# Fitting a nanobody to Cas2, substitution by substitution

Target, the CRISPR-associated endoribonuclease Cas2 from Actinomycetaceae: MPRKGTDAVWVLVMFDLPVKTALQRRNATGFRKFLVELGFHMAQLSVYVKYLPSSGRLLSLGRSIKKMVPPGGLVQIVTITDRQWSNSVRYVNQNPVETEPKPEQLTIF

Starting binder, a 113-residue nanobody: DVQLQASGGGSVQAGGSLRLSCVASQNIFSFYAMGWYRQVPGSQRERVALIGKGVTIYAGSVEGRFTISRDNAKNSIYLQMNNLKPEDSAVYYCRAFNDNDYWGQGTQVTVSS

Predicted complex (target, then binder):
């Protein structure tokens, strides 16, 4: 079998959404909630992240996100390897902090 | 094999109201979202409103006039369309998606001046 379906990635969704009107703010909130429903969580303001154990569903995930992009929104979707993610550097108040570990796979058999 | 049955279209004068309904052939919790698109002859379908599990997105052109809702027990979504304008005239299509993408048959909405 091709090895493509075993490649784990972190999927980052970065966005800039209009929020000047009440409708725009509701649409932006809806988009963020939709990302959470897809299994993303907020890494930083306007940056959501999801660990995908296999890249095989990346295209369908991207199509679902596209459908919910609010009018006038800019959305970028980036994938990085688990090695690239673990090598990233984080600071809080000029102090380094540990990078988020990949989720432990829950095995219920 | 998902089927979506749209209904509730018709003709009204500007300022009038209509309520569209869409019934899915399966439990709608299986979808990430459902919603309504519309199409005028010669144009691409445009998104009008989408509803997920407690979240909504609306097109700017329908703000304050249209309301999407869902009834999980009836496997249905609705579009309440108030203060209709001639520009709202189109065929309205129900859509549902998860990893797959499903469309219903259209229902015609005609708004006369």

The site is largely helical. One stretch of the target presents Leu23, Asn27, Phe34, Glu37 and Leu38, and another presents Ser60, Ser64, Lys67 and Met68, with Arg57 in a nearby loop. Residues are numbered sequentially along each chain, not by an antibody scheme.

All structures and outcomes here come from computation, not measurement. Each mutant is built from and compared with the working design, the best one so far.

## 1. Phe97→Leu and Asp101→Pro

In the binder's CDR3, Phe97 rests against the target's Phe34, Ser64, Lys67 and Met68, while Asp101 grazes Lys67. Is this mutant predicted to be a weaker or stronger partner?

Result: Far weaker, it appears. No reliable pose emerges. Losing the aromatic ring, losing the charge or constraining the backbone with proline could each be responsible.

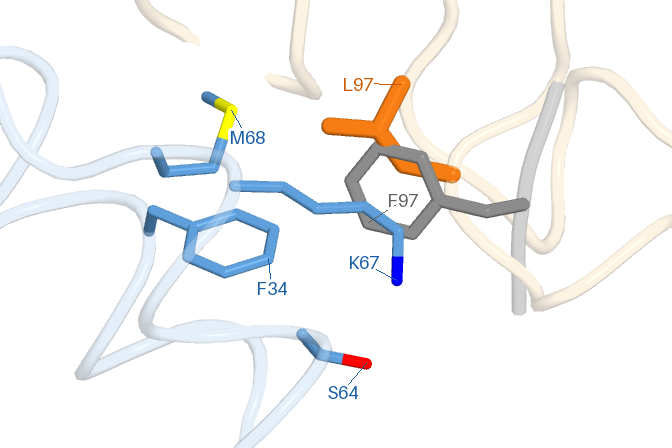
Phe97→Leu overlaid on the earlier pose by target Phe34, Ser64, Lys67 and Met68, with the old side chain gray, the new one orange and target residues blue. These views use one predicted model apiece and draw its polar contacts as dashes; the text counts only contacts that most of the models share.

## 2. Tyr58→Arg and Phe97→Leu

The same leucine now accompanies a change at CDR2's Tyr58, which touches target Leu23 and hydrogen-bonds through its backbone to Asn27. Does the pair weaken the modelled interaction?

Result: Yes, severely, leaving no dependable pose. Leu97 is common to both mutants so far, making it a suspect, though it has not been tested alone.

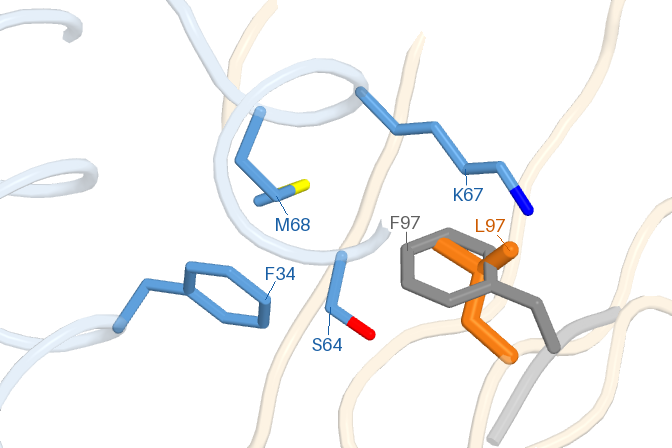
Phe97→Leu with target Phe34, Ser64, Lys67 and Met68.

## 3. Lys53→Asp

Lys53, in CDR2, only brushes the target's Glu37. Is this mutant worth synthesizing for tighter predicted binding?

Result: No, it probably binds far worse. Its placement becomes uncertain. The substitution puts a negative charge near a glutamate, so repulsion is a plausible cause even though the original contact is light.

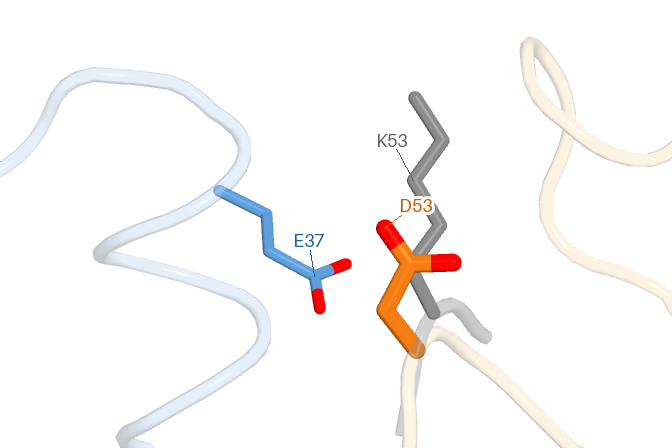
Lys53→Asp overlaid on the earlier pose beside target Glu37.

## 4. Val55→Asp and Phe97→Glu

CDR2's Val55 lies against target Gly30 and Lys33, and Phe97 sits among Phe34, Ser64, Lys67 and Met68. Does the mutant lose predicted affinity?

Result: Yes, a great deal, and no convincing complex forms. Both substitutions put acids where hydrophobic side chains were packed, and their effects cannot be separated here.

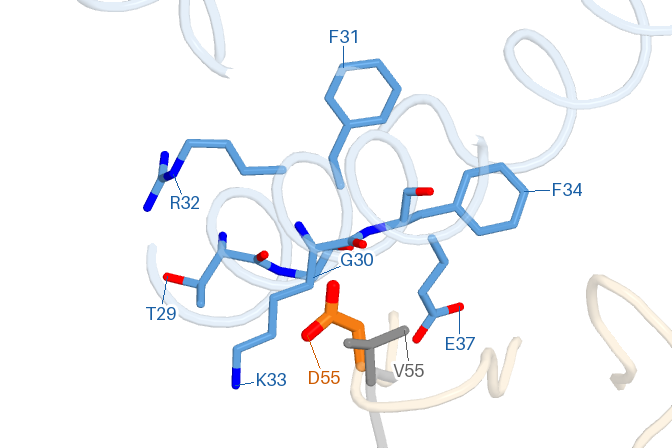
Val55→Asp overlaid on the earlier pose near target Gly30, Lys33, Phe34 and Glu37.

## 5. Tyr32→Glu

Tyr32, in CDR1, leans on the target's Phe34, Leu38 and Ser64. Is the mutant expected to bind more tightly than the working design?

Result: No, predicted binding is essentially unchanged. Glu32 still touches Phe34 and Leu38 and hydrogen-bonds to Ser64, while the binder's Gly54 backbone gains a bond to target Glu37. These may offset the lost ring. Tyr32 stays.

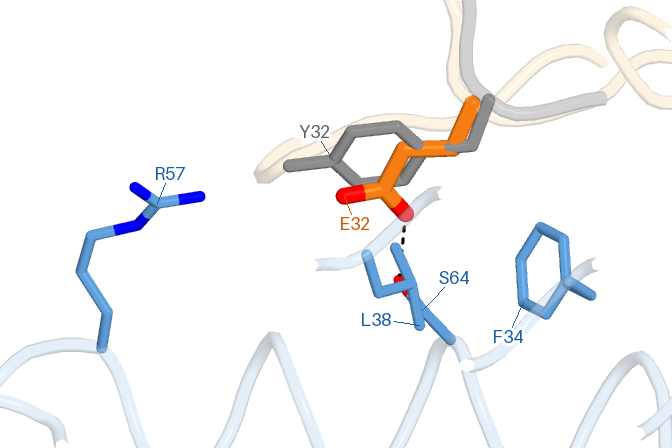
Tyr32→Glu with target Phe34, Leu38, Arg57 and Ser64.

## 6. Thr56→Ser

CDR2's Thr56 makes glancing contact with target Arg26 and Asn27. Does serine make a weaker or stronger partner in the model?

Result: Apparently neither, so Thr56 stays. Ser56 has no persistent contact, suggesting a peripheral position. Hydrogen bonds appear from binder Tyr32 to target Arg57 and from the binder's Lys53 and Gly54 backbones to target Glu37, without evident benefit.

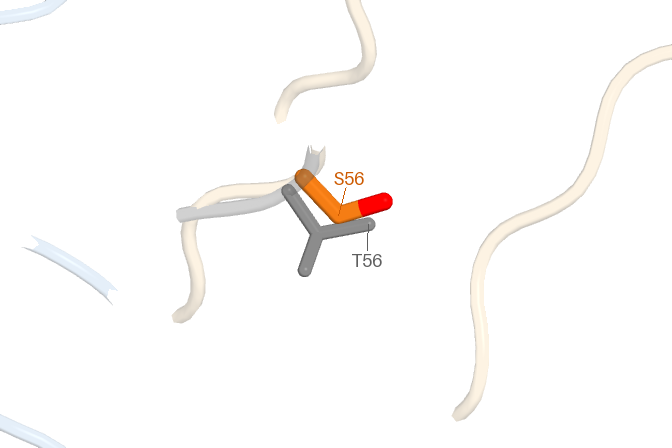
Thr56→Ser, with no target residue near enough to draw.

## 7. Asp101→Asn

Asp101 sits just within reach of the target's Lys67. Does swapping its acid for an amide weaken the predicted interaction?

Result: Yes, it weakens. Asn101 hydrogen-bonds to Lys67, but binder Val55 loses target Lys33, and binder Tyr58 loses its bond to target Asn27. A neutral hydrogen bond may be a poor replacement for charge attraction.

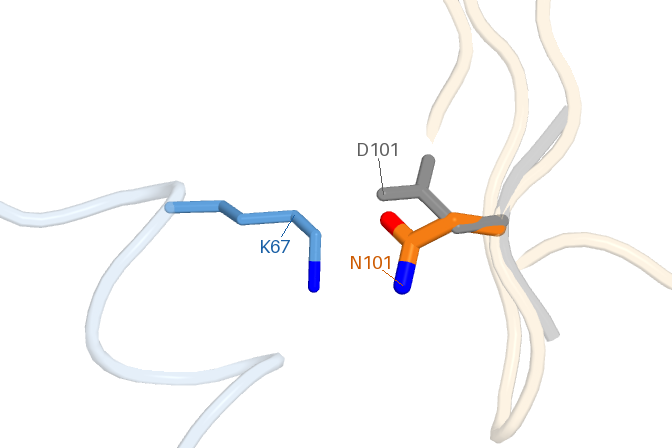
Asp101→Asn beside target Lys67.

## 8. Tyr32→Ile and Ala33→Ile

In CDR1, Tyr32 contacts target Phe34, Leu38 and Ser64, and Ala33 hardly reaches Met68. Do the predictions make this mutant worth synthesizing?

Result: No, it probably binds much worse. It has no trustworthy pose. Position 32 has already tolerated losing its ring, so crowding at 33 or the stiffness of adjacent β-branched residues seems a likelier cause.

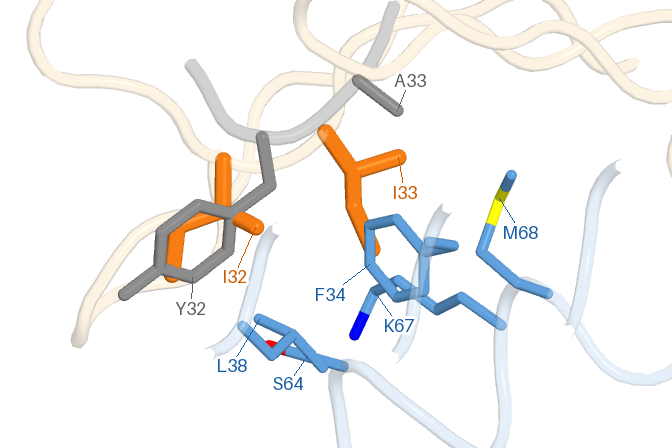
Tyr32→Ile and Ala33→Ile with target Phe34, Leu38, Ser64, Lys67 and Met68.

## 9. Phe97→Glu

This time Phe97 alone changes, in its niche among target Phe34, Ser64, Lys67 and Met68. Is computed affinity lost?

Result: Yes, dramatically, and the binder finds no settled position. Even with Lys67 nearby, a carboxylate seems unable to replace the ring's hydrophobic packing. This substitution could account for mutant 4 by itself.

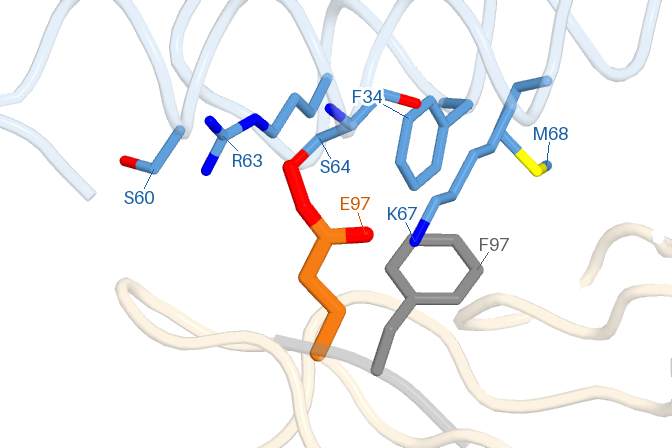
Phe97→Glu among target Phe34, Ser64, Lys67 and Met68.

## 10. Tyr32→Arg

Here a long, basic side chain replaces the tyrosine against target Phe34, Leu38 and Ser64. Is it predicted to bind more tightly than the working design?

Result: Yes, it is, and this becomes the working design. Arg32 keeps Phe34 and Leu38 and hydrogen-bonds to Ser64 and the backbone of Ser60. Binder Asp99 also gains contact with target Arg57. Glutamate reached Ser64 too, so the Ser60 bond may be what sets arginine apart.

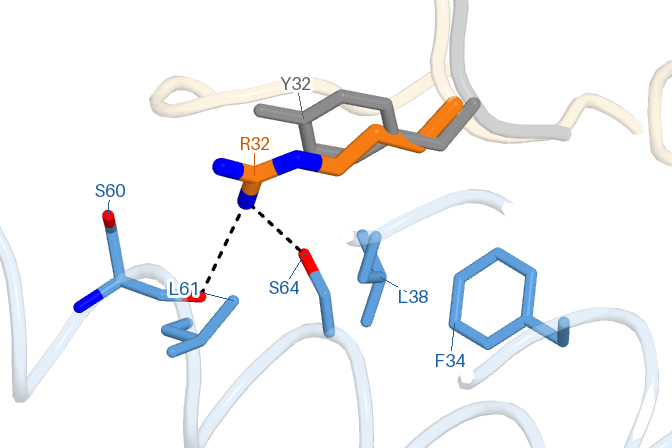
Tyr32→Arg with target Phe34, Leu38, Ser60 and Ser64.

## 11. Arg95→Ala and Asp99→Tyr

In CDR3, Arg95 touches the similarly charged target Lys67. Asp99 forms a salt bridge with target Arg57 and a hydrogen bond with Ser60. Is the modelled mutant a weaker or stronger partner?

Result: Weaker, it appears. Ala95 loses touch with the target. Tyr99 stays against Arg57 and Ser60 and makes a backbone bond to target Arg63, but the salt bridge is gone. Binder Phe97 also slips from target Phe34, Ser64 and Met68. These losses probably outweigh any relief from repulsion.

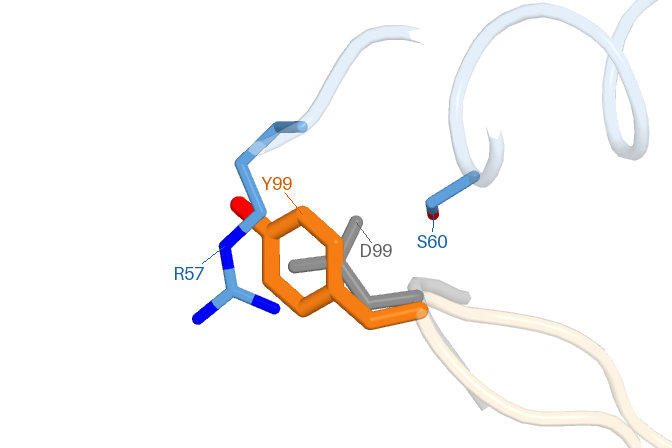
Asp99→Tyr beside target Arg57 and Ser60.

## 12. Val55→Tyr and Arg95→Phe

The binder's Val55 touches target Gly30 and Lys33, while Arg95 holds its positive charge beside Lys67. Do two aromatic replacements weaken the predicted interaction?

Result: No, it tightens, and both join Arg32 in the working design. Tyr55 extends its contacts to target Phe34, Glu37 and Met68 and hydrogen-bonds to Glu37. Phe95 lies against Lys67 without repelling it. Either could explain the gain, which comes despite binder Arg32 letting go of target Phe34.

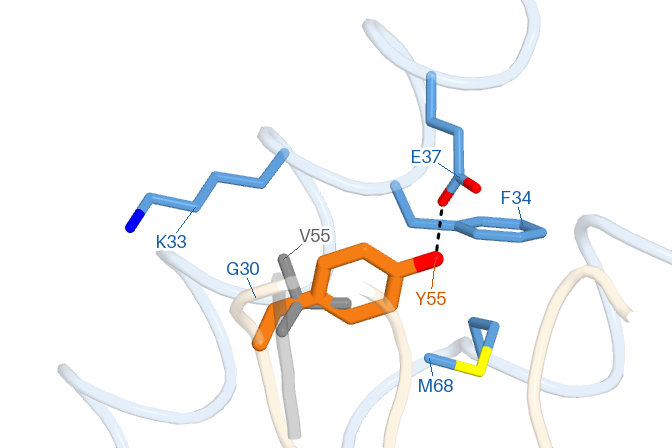
Val55→Tyr with target Gly30, Lys33, Phe34, Glu37 and Met68.

## 13. Leu50→Arg and Phe97→Trp

CDR2's Leu50 rests on target Met68, which CDR3's Phe97 also touches along with Phe34, Ser64 and Lys67. Is this bulkier mutant worth making for tighter predicted binding?

Result: No, it probably binds far worse. Arg50 bonds to the backbone of target Lys67 and Val69, but Trp97 misses Met68. Hydrogen bonds from binder Arg32 to target Ser64 and binder Asp99 to target Ser60 disappear. The extra bulk may push the interface out of register.

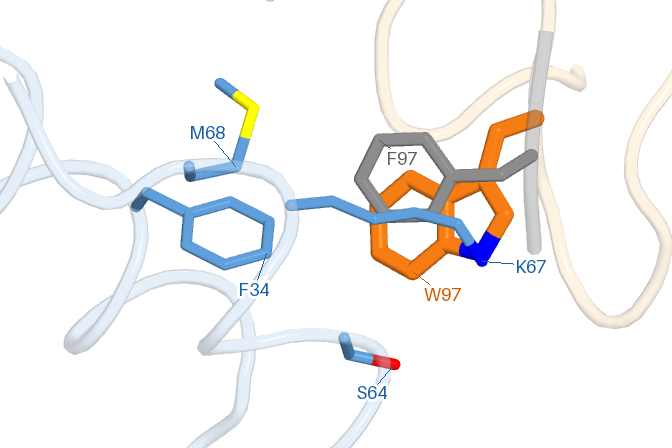
Phe97→Trp among target Phe34, Ser64, Lys67 and Met68.

## 14. Arg32→Tyr and Tyr55→Ser

Binder Arg32 now touches target Leu38 and bonds to Ser64. Tyr55 spans target Gly30, Lys33, Phe34 and Met68 and bonds to Glu37. Does the mutant lose predicted affinity?

Result: No, it gains affinity in the model and becomes the working design, retaining Phe95. Tyr32 touches target Phe34 and Leu38 and bonds to Arg57. Ser55 bonds to Glu37 through both side chain and backbone, joined by the backbones of binder Lys53 and Gly54. The small serine may let CDR2 settle around the glutamate, though its contribution is not isolated.

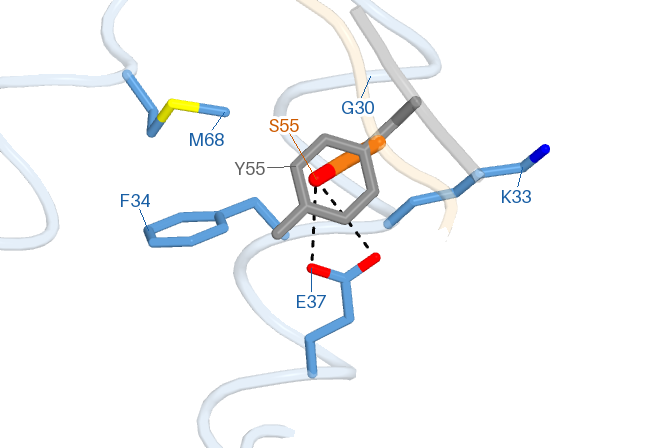
Tyr55→Ser with target Gly30, Lys33, Phe34 and Glu37.

## 15. Ala59→Thr

CDR2's Ala59 skims target Leu23. Is threonine expected to bind more tightly?

Result: No, predicted binding is about the same, so Ala59 stays. Thr59 brushes target Leu23 and Pro71, while the binder's framework Glu63 loses Leu23. This edge of the site seems to matter little.

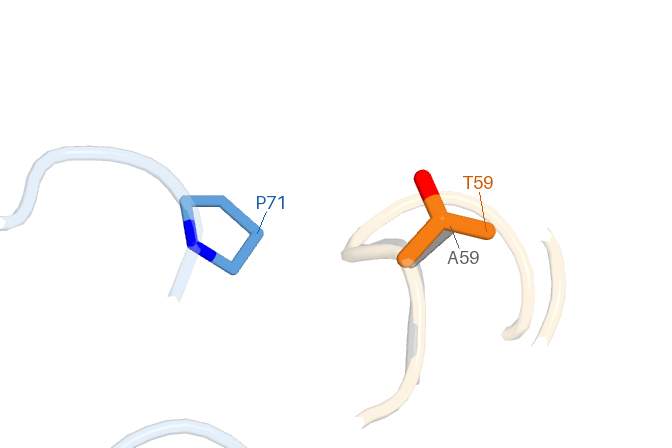
Ala59→Thr near target Pro71.

## 16. Tyr32→Phe and Phe95→Arg

Binder Tyr32 touches target Phe34 and Leu38 and bonds to Arg57, and Phe95 rests on Lys67. Is the mutant a weaker or stronger predicted partner?

Result: Apparently neither, and the working design stands. Phe32 contacts target Phe34, Leu38 and Ser64 but cannot make the hydroxyl's bond. Arg95 again puts like charges together, and binder Asp101 loses a salt bridge to target Lys67, while binder Glu63 gains one to target Arg26. The changes may cancel, but neither Tyr32's hydroxyl nor Phe95 looks essential.

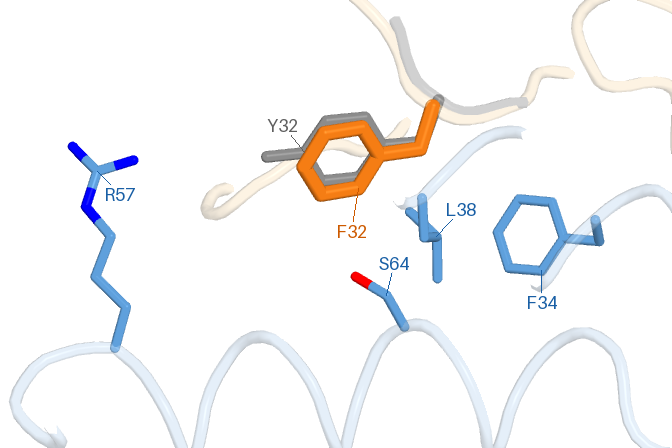
Tyr32→Phe with target Phe34, Leu38, Arg57 and Ser64.

## 17. Ile57→Pro

The binder's Ile57, in CDR2, nestles against target Asn27, Phe31 and Met68. Does proline weaken the computed interaction?

Result: Yes, greatly. Pro57 keeps only Met68. Binder Lys53 gains a salt bridge to target Glu37, but its backbone bond and Gly54's are lost. Proline probably distorts the loop as well as removing packing.

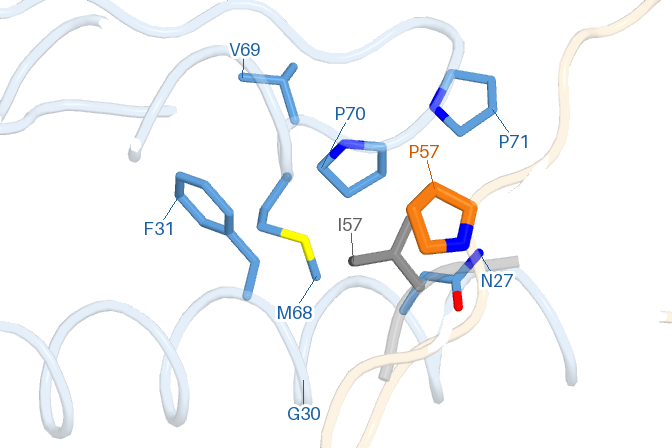
Ile57→Pro with target Asn27, Phe31 and Met68.

## What this target wants

The best design overall is mutant 14: DVQLQASGGGSVQAGGSLRLSCVASQNIFSFYAMGWYRQVPGSQRERVALIGKGSTIYAGSVEGRFTISRDNAKNSIYLQMNNLKPEDSAVYYCFAFNDNDYWGQGTQVTVSS

It differs from the start by Val55→Ser and Arg95→Phe, and is predicted to bind far better, with a confidently modelled interface.

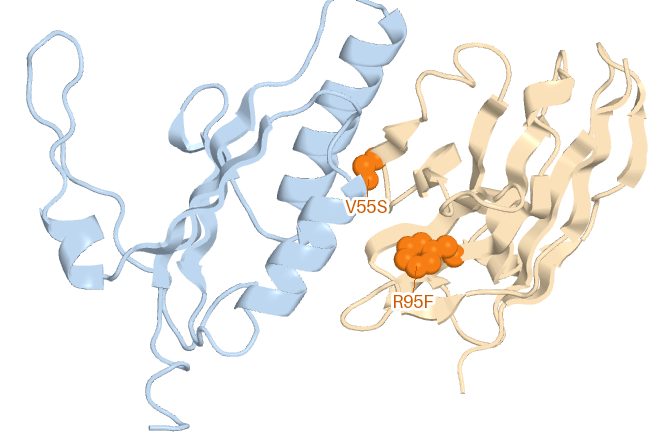
The final complex, with the target pale blue, the binder pale orange and side chains that differ from the start as orange spheres.

The predictions favor a hydrophobic center, with binder Phe97 against target Phe34, Ser64 and Lys67, and binder Leu50 and Ile57 against target Met68. Every mutant that changes one of these three fares far worse, although only Phe97→Glu and Ile57→Pro were tested alone.

Around that center, they favor matched polar groups. Target Glu37 suits the backbone of binder residues 53 to 55 and a hydroxyl at 55, with serine in the best design. Binder Asp99 and Asp101 pair with target Arg57 and Lys67. Binder Arg47 and Tyr58 supply further hydrogen bonds, though neither was changed alone.

Binder position 32 accepts several side chains that can reach target Phe34 and Leu38. Position 95 takes phenylalanine or arginine, and 56 and 59 tolerate small changes.

The predictions argue against an acid at binder 53 or 97, proline at 57 and neutralizing Asp101. They also caution against added bulk at 50 and 97 together, or paired isoleucines at 32 and 33.